Substitutions in a nanobody against S-ribosylhomocysteine lyase

The target is the enzyme S-ribosylhomocysteine lyase from Borreliella afzelii. Its modelled binding site spans helices and neighboring loops, mixing hydrophobic side chains with charged and polar groups.

Target sequence: MKKITSFTIDHTKLNPGIYVSRKDTFENVIFTTIDIRIKAPNIEPIIENAAIHTIEHIGATLLRNNEVWAEKIVYFGPMGCRTGFYLIIFGNYESKDLIDLISWLFSEIVNFSEPIPGASHKECGNYKEHNLDMAKYESSKYLQILNNIKEENLKYP

Starting nanobody (VHH, 118 residues): ELQLVESGGGLVQAGGSLTVSCAASGFILDLFSSGWSRQAPGKERELVAYISSSGITIYEDTVKGRFTISRDNAKNTLYLQMNSLKPEDTAMYYCARVYNPYGSYAYWGQGTQVTVSG

Predicted complex (target, then binder):
Amino acid sequence: MKKITSFTIDHTKLNPGIYVSRKDTFENVIFTTIDIRIKAPNIEPIIENAAIHTIEHIGATLLRNNEVWAEKIVYFGPMGCRTGFYLIIFGNYESKDLIDLISWLFSEIVNFSEPIPGASHKECGNYKEHNLDMAKYESSKYLQILNNIKEENLKYP
Amino acid sequence: ELQLVESGGGLVQAGGSLTVSCAASGFILDLFSSGWSRQAPGKERELVAYISSSGITIYEDTVKGRFTISRDNAKNTLYLQMNSLKPEDTAMYYCARVYNPYGSYAYWGQGTQVTVSG
């Protein structure tokens, strides 16, 4: 079987940052898959399940209600390795085009003070597994990296 | 530490010109979207000029054609050239890092006062 794009990247050299994982075209529609890499893989502790779940719920809600980007959002969800998130967007973008959006997103999570969206028994498949404090903590650490972002945080090694 | 420091404000007669500048430190200015907002006494802060990381500029309607936003990446500095100034342009002018052209702010500086006398 052919290696998928994600498996061709040397994760031992990957810094937290924003990366274009791949671009796909189908019938003249371009999709950009963004790697929102929060933790240095295999080096830093992964994001615990309750925190990553809370980031997903808040993040998906915020993205789909964003005044500029909402209609371009295809998907936002955690990576199986729990070191980050994938964001799929209609359009042809480079990593630097997403710095403002991703910085806004994690700033909003850091400052989030409302009930976690979609966290009731009816709305969520595992409604007890949420942790807002840890979601904010992980988001604040990532936001510090985004505020000092450099080319090495925007291109795969 | 992240800082935005405005300068160049002052008193100018109506019809005159003024350039305000903003020195950014602690981050690379051209990787982010930036803007100039202003706040007159008793009024809400409004984003009057925006420049995206890719260099796309957007202006509030009442300043279009009179104000020009620019940046010098070598100096990590943002500028606002203001021409044909009117008394209605009197305000505190703030350099800002913004998330979008519609007034979503990441942070802003202390401001520089521009006063336009008739």

In the binder's first variable loop, CDR1, L31 rests on target I149, F32 lies against target I99, N147 and I149, and S33 hydrogen-bonds to target D100. In CDR3, R97 hydrogen-bonds to target N147, Y99 meets target S103, W104 and S107, and N100 and Y102 lean on target V68.

All structures and outcomes here are predictions, with no experimental measurements behind them. Each mutant carries substitutions in the binder and is compared with its parent, the best design so far.

Mutant 1. Our model suggests that S to R at position 33, with Y to M at position 102, severely hinders recognition of the target. The parent's small S33 bonds to target D100 through both backbone and side chain, while its Y102 covers target V68. Arginine may be too large here despite its complementary charge, but the mutant cannot be placed reliably, and either substitution could be responsible.

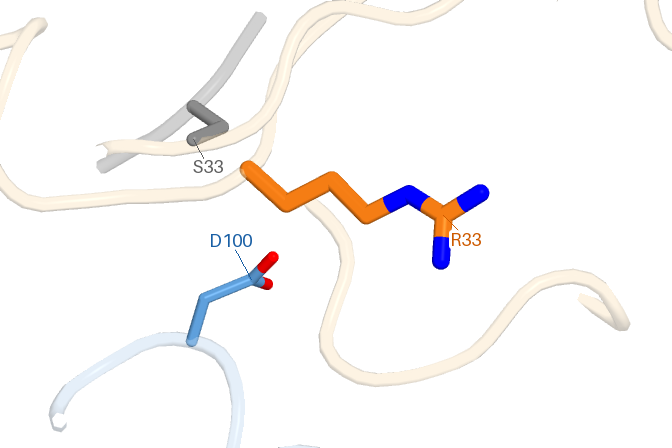
S to R at position 33 near target D100, with the old side chain gray, the new one orange and the target's residues blue. These views use one predicted model apiece and draw its polar contacts as dashes; a bond that most other predictions lack is treated as absent in the text.

Mutant 2. With N to D at position 100 and Y to R at position 102, predicted engagement of the target wanes. Binder R102 forms a salt bridge with target E67, but both substituted positions let go of target V68. The charge pair apparently fails to repay the lost packing.

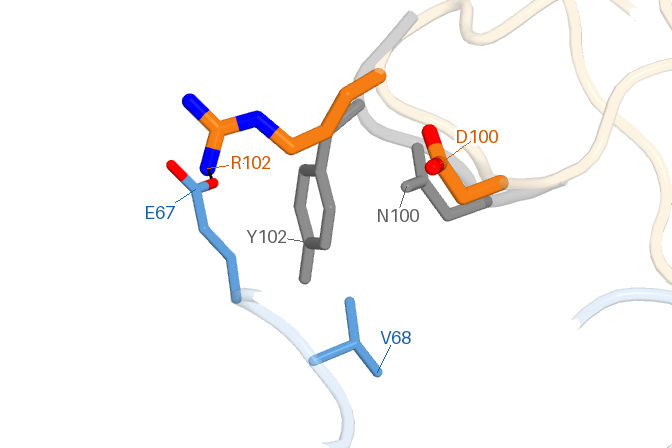
Y to R at position 102 and N to D at position 100, with target E67 and V68.

Mutant 3. It seems that S to Y at position 104, in the parent's CDR3, is unfavorable to predicted binding. The serine only grazes target W104. A large ring may be hard to accommodate, though the mutant's pose is too uncertain to show why.

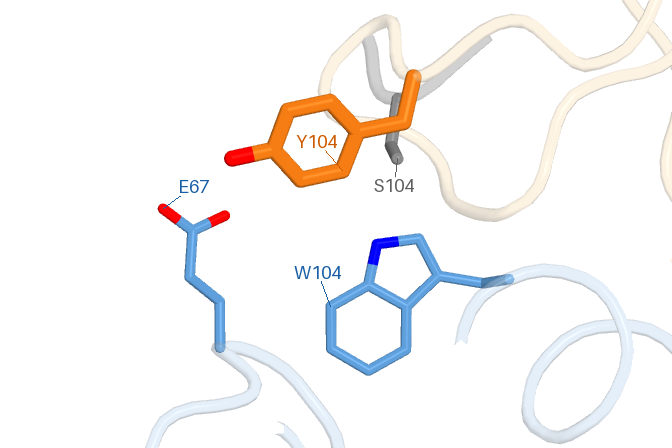
S to Y at position 104, with target E67 and W104.

Mutant 4. Our model suggests that V to A at position 98, with Y to E at position 99, greatly hinders recognition. Binder V98 hardly reaches target D100, whereas binder Y99 lies against target S103 and W104 and hydrogen-bonds to S107. No dependable pose emerges, but trading that ring for a charge is the likelier cause.

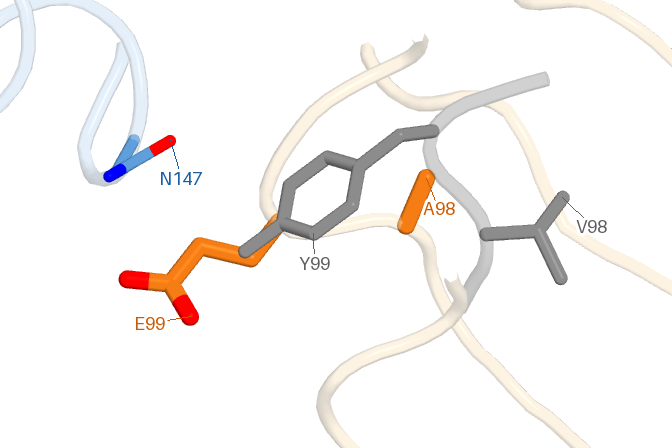
Y to E at position 99 and V to A at position 98, with target N147 and the old binder laid onto the new pose.

Mutant 5. With F to N at position 27 and Y to T at position 99, computed engagement falls sharply. Binder F27, in CDR1, only brushes target N147, so suspicion again rests on removing the ring beside target W104. The mutant has no trustworthy pose to confirm this.

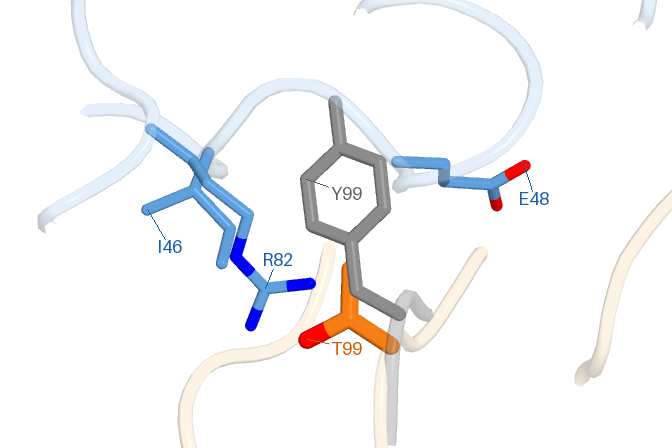
Y to T at position 99, with target I46, E48 and R82 and the old binder laid onto the new pose.

Mutant 6. Placing Y to F at position 102 and S to N at position 104 in the parent seems inconsequential for predicted binding. Binder F102 sits against target E67 and V68, suggesting that the ring can serve without its hydroxyl, while binder N104 stays marginal. The starting design remains the parent.

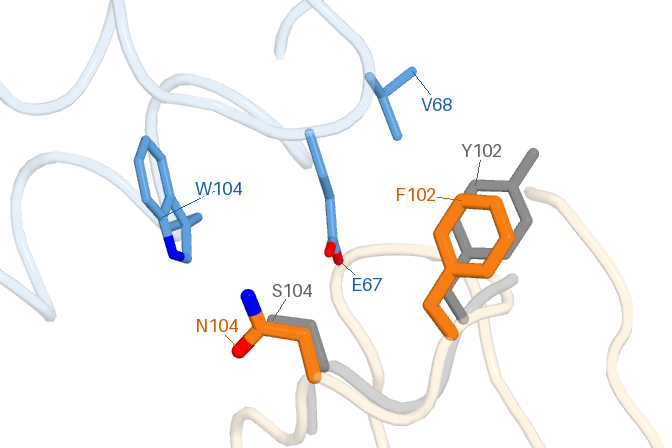
Y to F at position 102 and S to N at position 104, with target E67, V68 and W104.

Mutant 7. Our model suggests that L to F at position 31, with I to T at position 56, greatly enhances recognition. Where leucine meets only target I149, phenylalanine nestles among target K96, I99, I149, K150, E151 and L154. Binder D30 also gains a salt bridge to target K96, and binder Y107 a hydrogen bond to target N147. Position 56, in CDR2, makes no lasting contact either way. Although not tested alone, the ring probably drives the gain by filling a pocket of hydrophobic groups and the carbon stems of charged residues. This mutant becomes the parent.

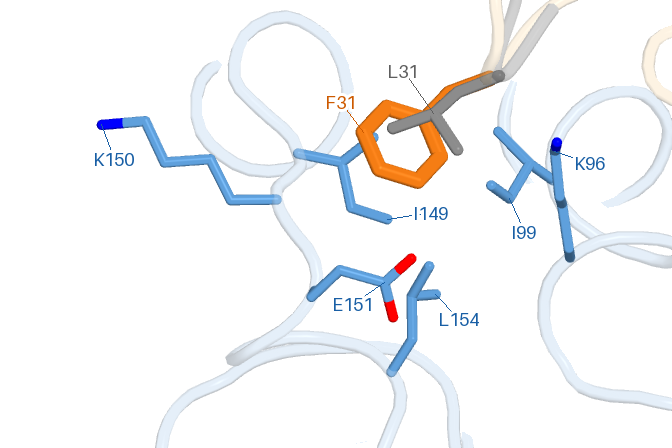
L to F at position 31, with target K96, I99, I149, K150, E151 and L154.

Mutant 8. With D to Y at position 30 and S to M at position 104, predicted engagement persists essentially unchanged. In CDR1, Y30 keeps the backbone hydrogen bond to target K96 but replaces the salt bridge with packing, and binder M104 settles against target W104. Gains and losses may cancel, and neither substitution is kept.

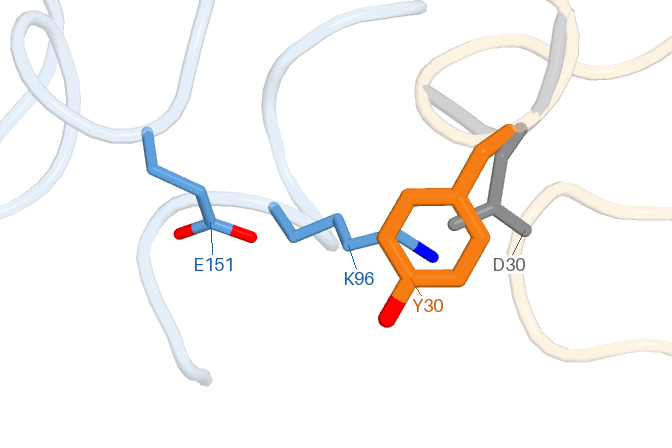
D to Y at position 30, with target K96 and E151.

Mutant 9. It seems that Y to S at position 102, with S to V at position 104, is unfavorable to modelled binding. The parent's Y102 covers target E67 and V68, while serine scarcely reaches E67. Binder V104 adds little at target W104, so the missing ring is a plausible cause, though valine may contribute.

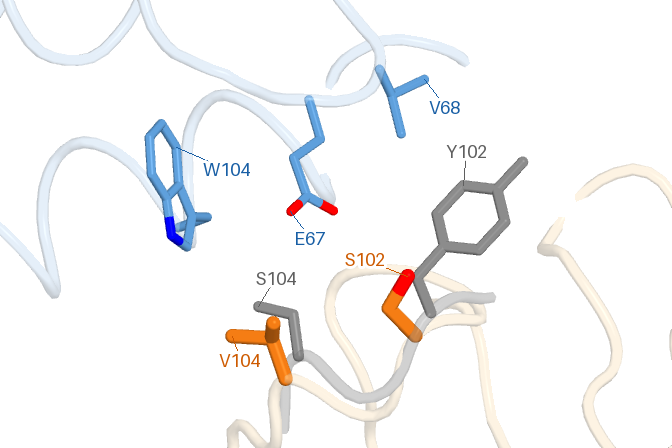
Y to S at position 102 and S to V at position 104, with target E67, V68 and W104.

Mutant 10. Our model suggests that F to Y at position 32 slightly enhances recognition. The ring still rests on target I99 and I149, and the added hydroxyl comes within hydrogen-bonding reach of the target backbone at L146, N147, N148 and I149. Adding polar partners while preserving the packing likely explains the small gain. This mutant becomes the parent.

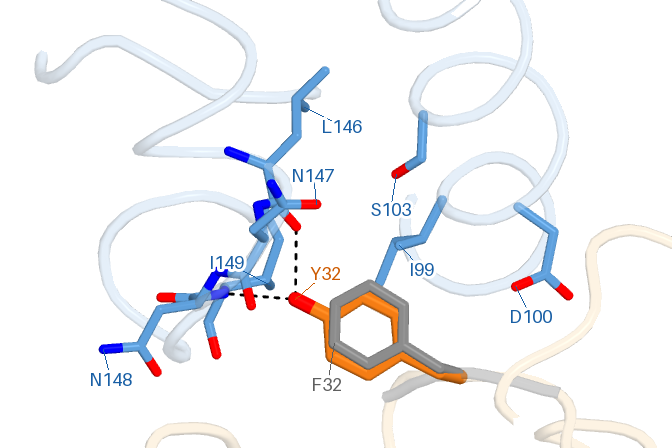
F to Y at position 32, with target I99, D100, S103 and L146 through I149.

Mutant 11. With F to S at position 27 and V to K at position 98, predicted engagement wanes steeply. In this parent F27 lies against target N148, which serine only skims, and binder K98 forms no salt bridge with nearby target D100. Binder G26 also loses its backbone bond to target N148. A disturbed loop shape is possible, but the effects of the substitutions cannot be separated.

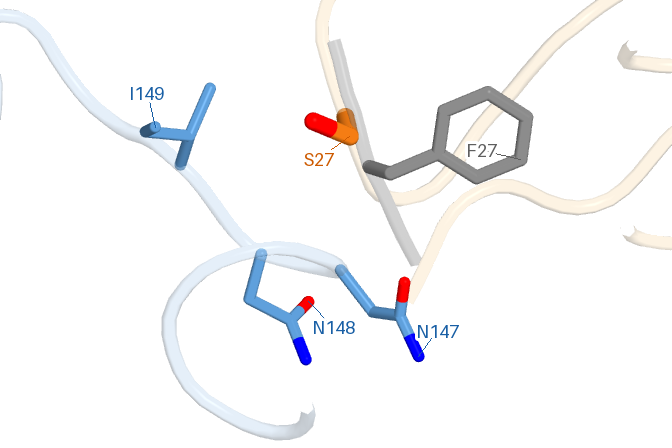
F to S at position 27, with target N147, N148 and I149.

Mutant 12. Placing F to N at position 31 and Y to N at position 32 in the parent seems highly unfavorable to computed binding. Both rings that cover target I99 and I149 are gone, and the model finds no convincing placement. Small polar amides are presumably poor partners for this hydrophobic patch.

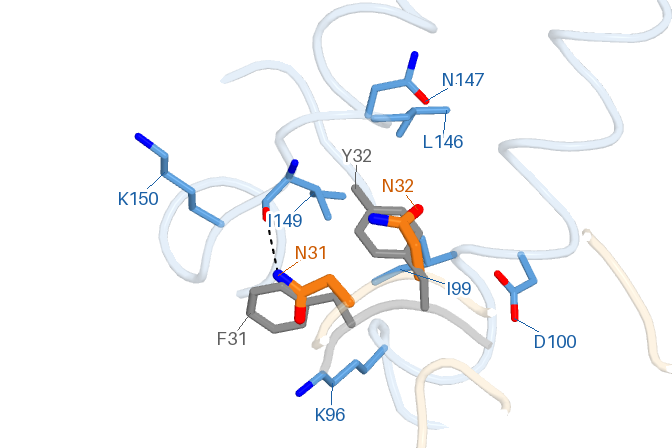
F to N at position 31 and Y to N at position 32, with target residues including I99, N147 and I149.

Mutant 13. Our model suggests that F to V at position 31, with Y to T at position 107, hinders recognition. Valine retains target I99 and I149 but loses K96, K150, E151 and L154, so it probably underfills the pocket. In CDR3, T107 also gives up the tyrosine's contacts with target N147.

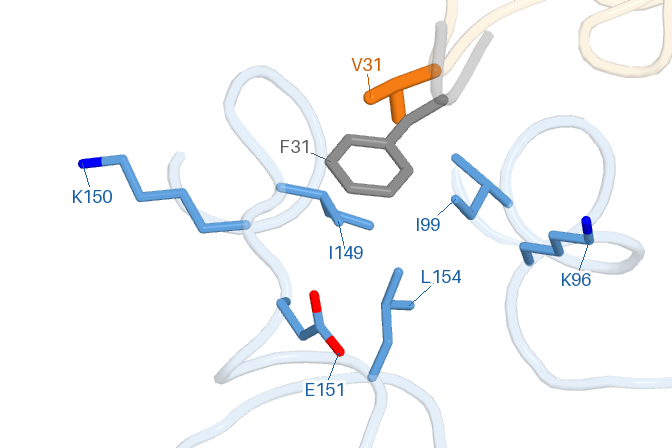
F to V at position 31, with target K96, I99, I149, K150, E151 and L154.

Mutant 14. With Y to L at position 99 and Y to V at position 102, expected engagement drops sharply. Binder L99 still meets target S103 and W104, but binder V102 leaves target E67 and V68, and binder S33 loses its backbone bond to target D100. Hydrophobicity alone appears insufficient to replace this pair of rings.

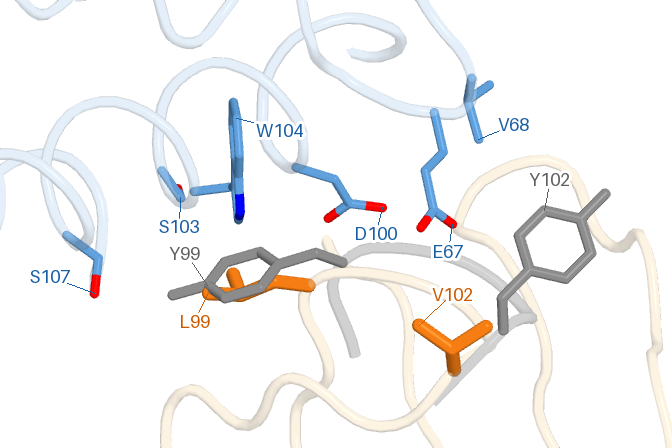
Y to L at position 99 and Y to V at position 102, with target residues including E67, V68, S103 and W104.

Mutant 15. It seems that D to S at position 30, with F to L at position 31, is unfavorable to predicted binding. Serine loses the salt bridge and backbone bond to target K96, and leucine again reaches only target I149. This fits the idea that the pocket prefers a broad ring.

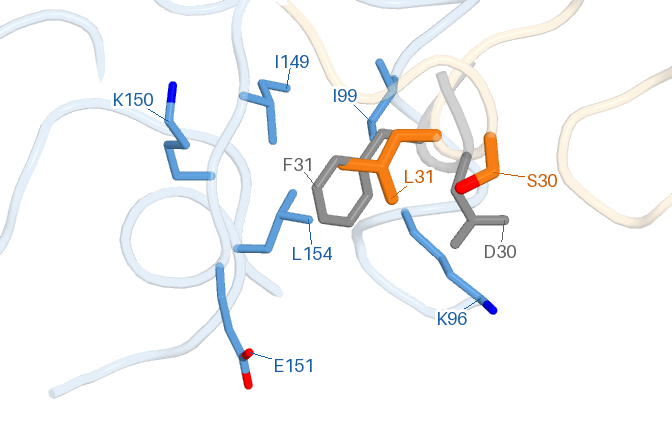
F to L at position 31 and D to S at position 30, with target residues including K96, I99 and I149.

Mutant 16. Our model suggests that S to V at position 104, on its own, probably hinders recognition. Either residue only grazes target W104, so local contacts offer no explanation. Any cost may be indirect, since binder Y102 slips off target E67 and binder R97 and Y107 lose hydrogen bonds to target N147.

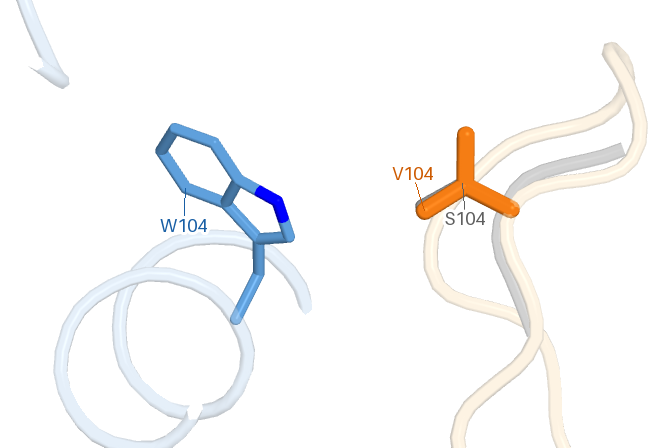
S to V at position 104, with target W104.

Mutant 17. With I to E at position 58 and Y to S at position 107, predicted engagement intensifies. Position 58, in CDR2, has no stable target contact before or after, and binder S107 gives up the tyrosine's hold on target N147. Binder Y32 now rests against that asparagine, while binder R97 trades a bond to its backbone for one to target S103. These shifts do not clearly explain the gain, and neither substitution can take sole credit. Both are kept.

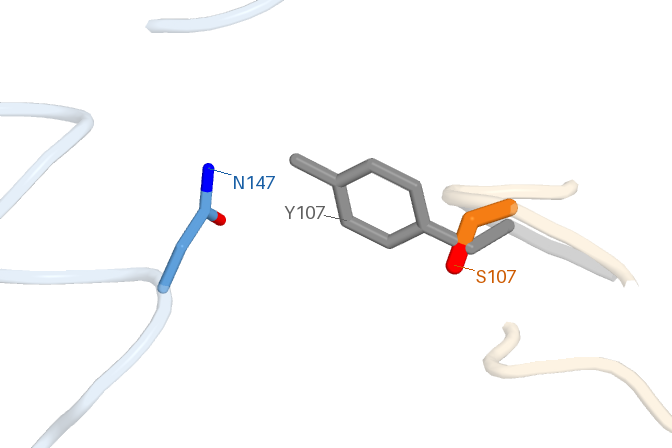
Y to S at position 107, with target N147.

Mutant 17 is the best design overall, with a confidently modelled interface and far better predicted binding than the start. It carries L to F at position 31, F to Y at 32, I to T at 56, I to E at 58 and Y to S at 107.

Final sequence: ELQLVESGGGLVQAGGSLTVSCAASGFILDFYSSGWSRQAPGKERELVAYISSSGTTEYEDTVKGRFTISRDNAKNTLYLQMNSLKPEDTAMYYCARVYNPYGSYASWGQGTQVTVSG

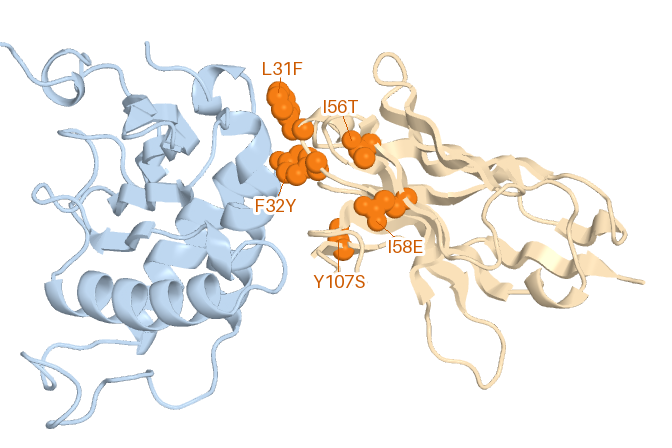
The final complex, with the target pale blue, the binder pale orange and side chains that differ from the start as orange spheres.

Against this target, the predictions favor aromatic residues in both CDR1 and CDR3. In CDR1, they prefer phenylalanine at 31 for the pocket around target I99, I149 and L154 and, by a small margin, tyrosine at 32 to reach the target backbone. In CDR3, they favor tyrosine at 99 against target S103 and W104, and a ring at 102, tyrosine or apparently phenylalanine, over target E67 and V68.

Around these rings, the best model has binder S33 bonded to target D100, binder R97 bonded to target S103 and N147, and binder F27 against target N148. Binder D30 pairs with target K96, although tyrosine seems tolerable there, and position 107 needs no ring. The predictions disfavor tyrosine, and probably valine, at binder position 104. They also disfavor mutants that put long positive side chains at 33 or 98, or exchange the central rings for aliphatic, small polar or charged residues, though that evidence comes from paired substitutions.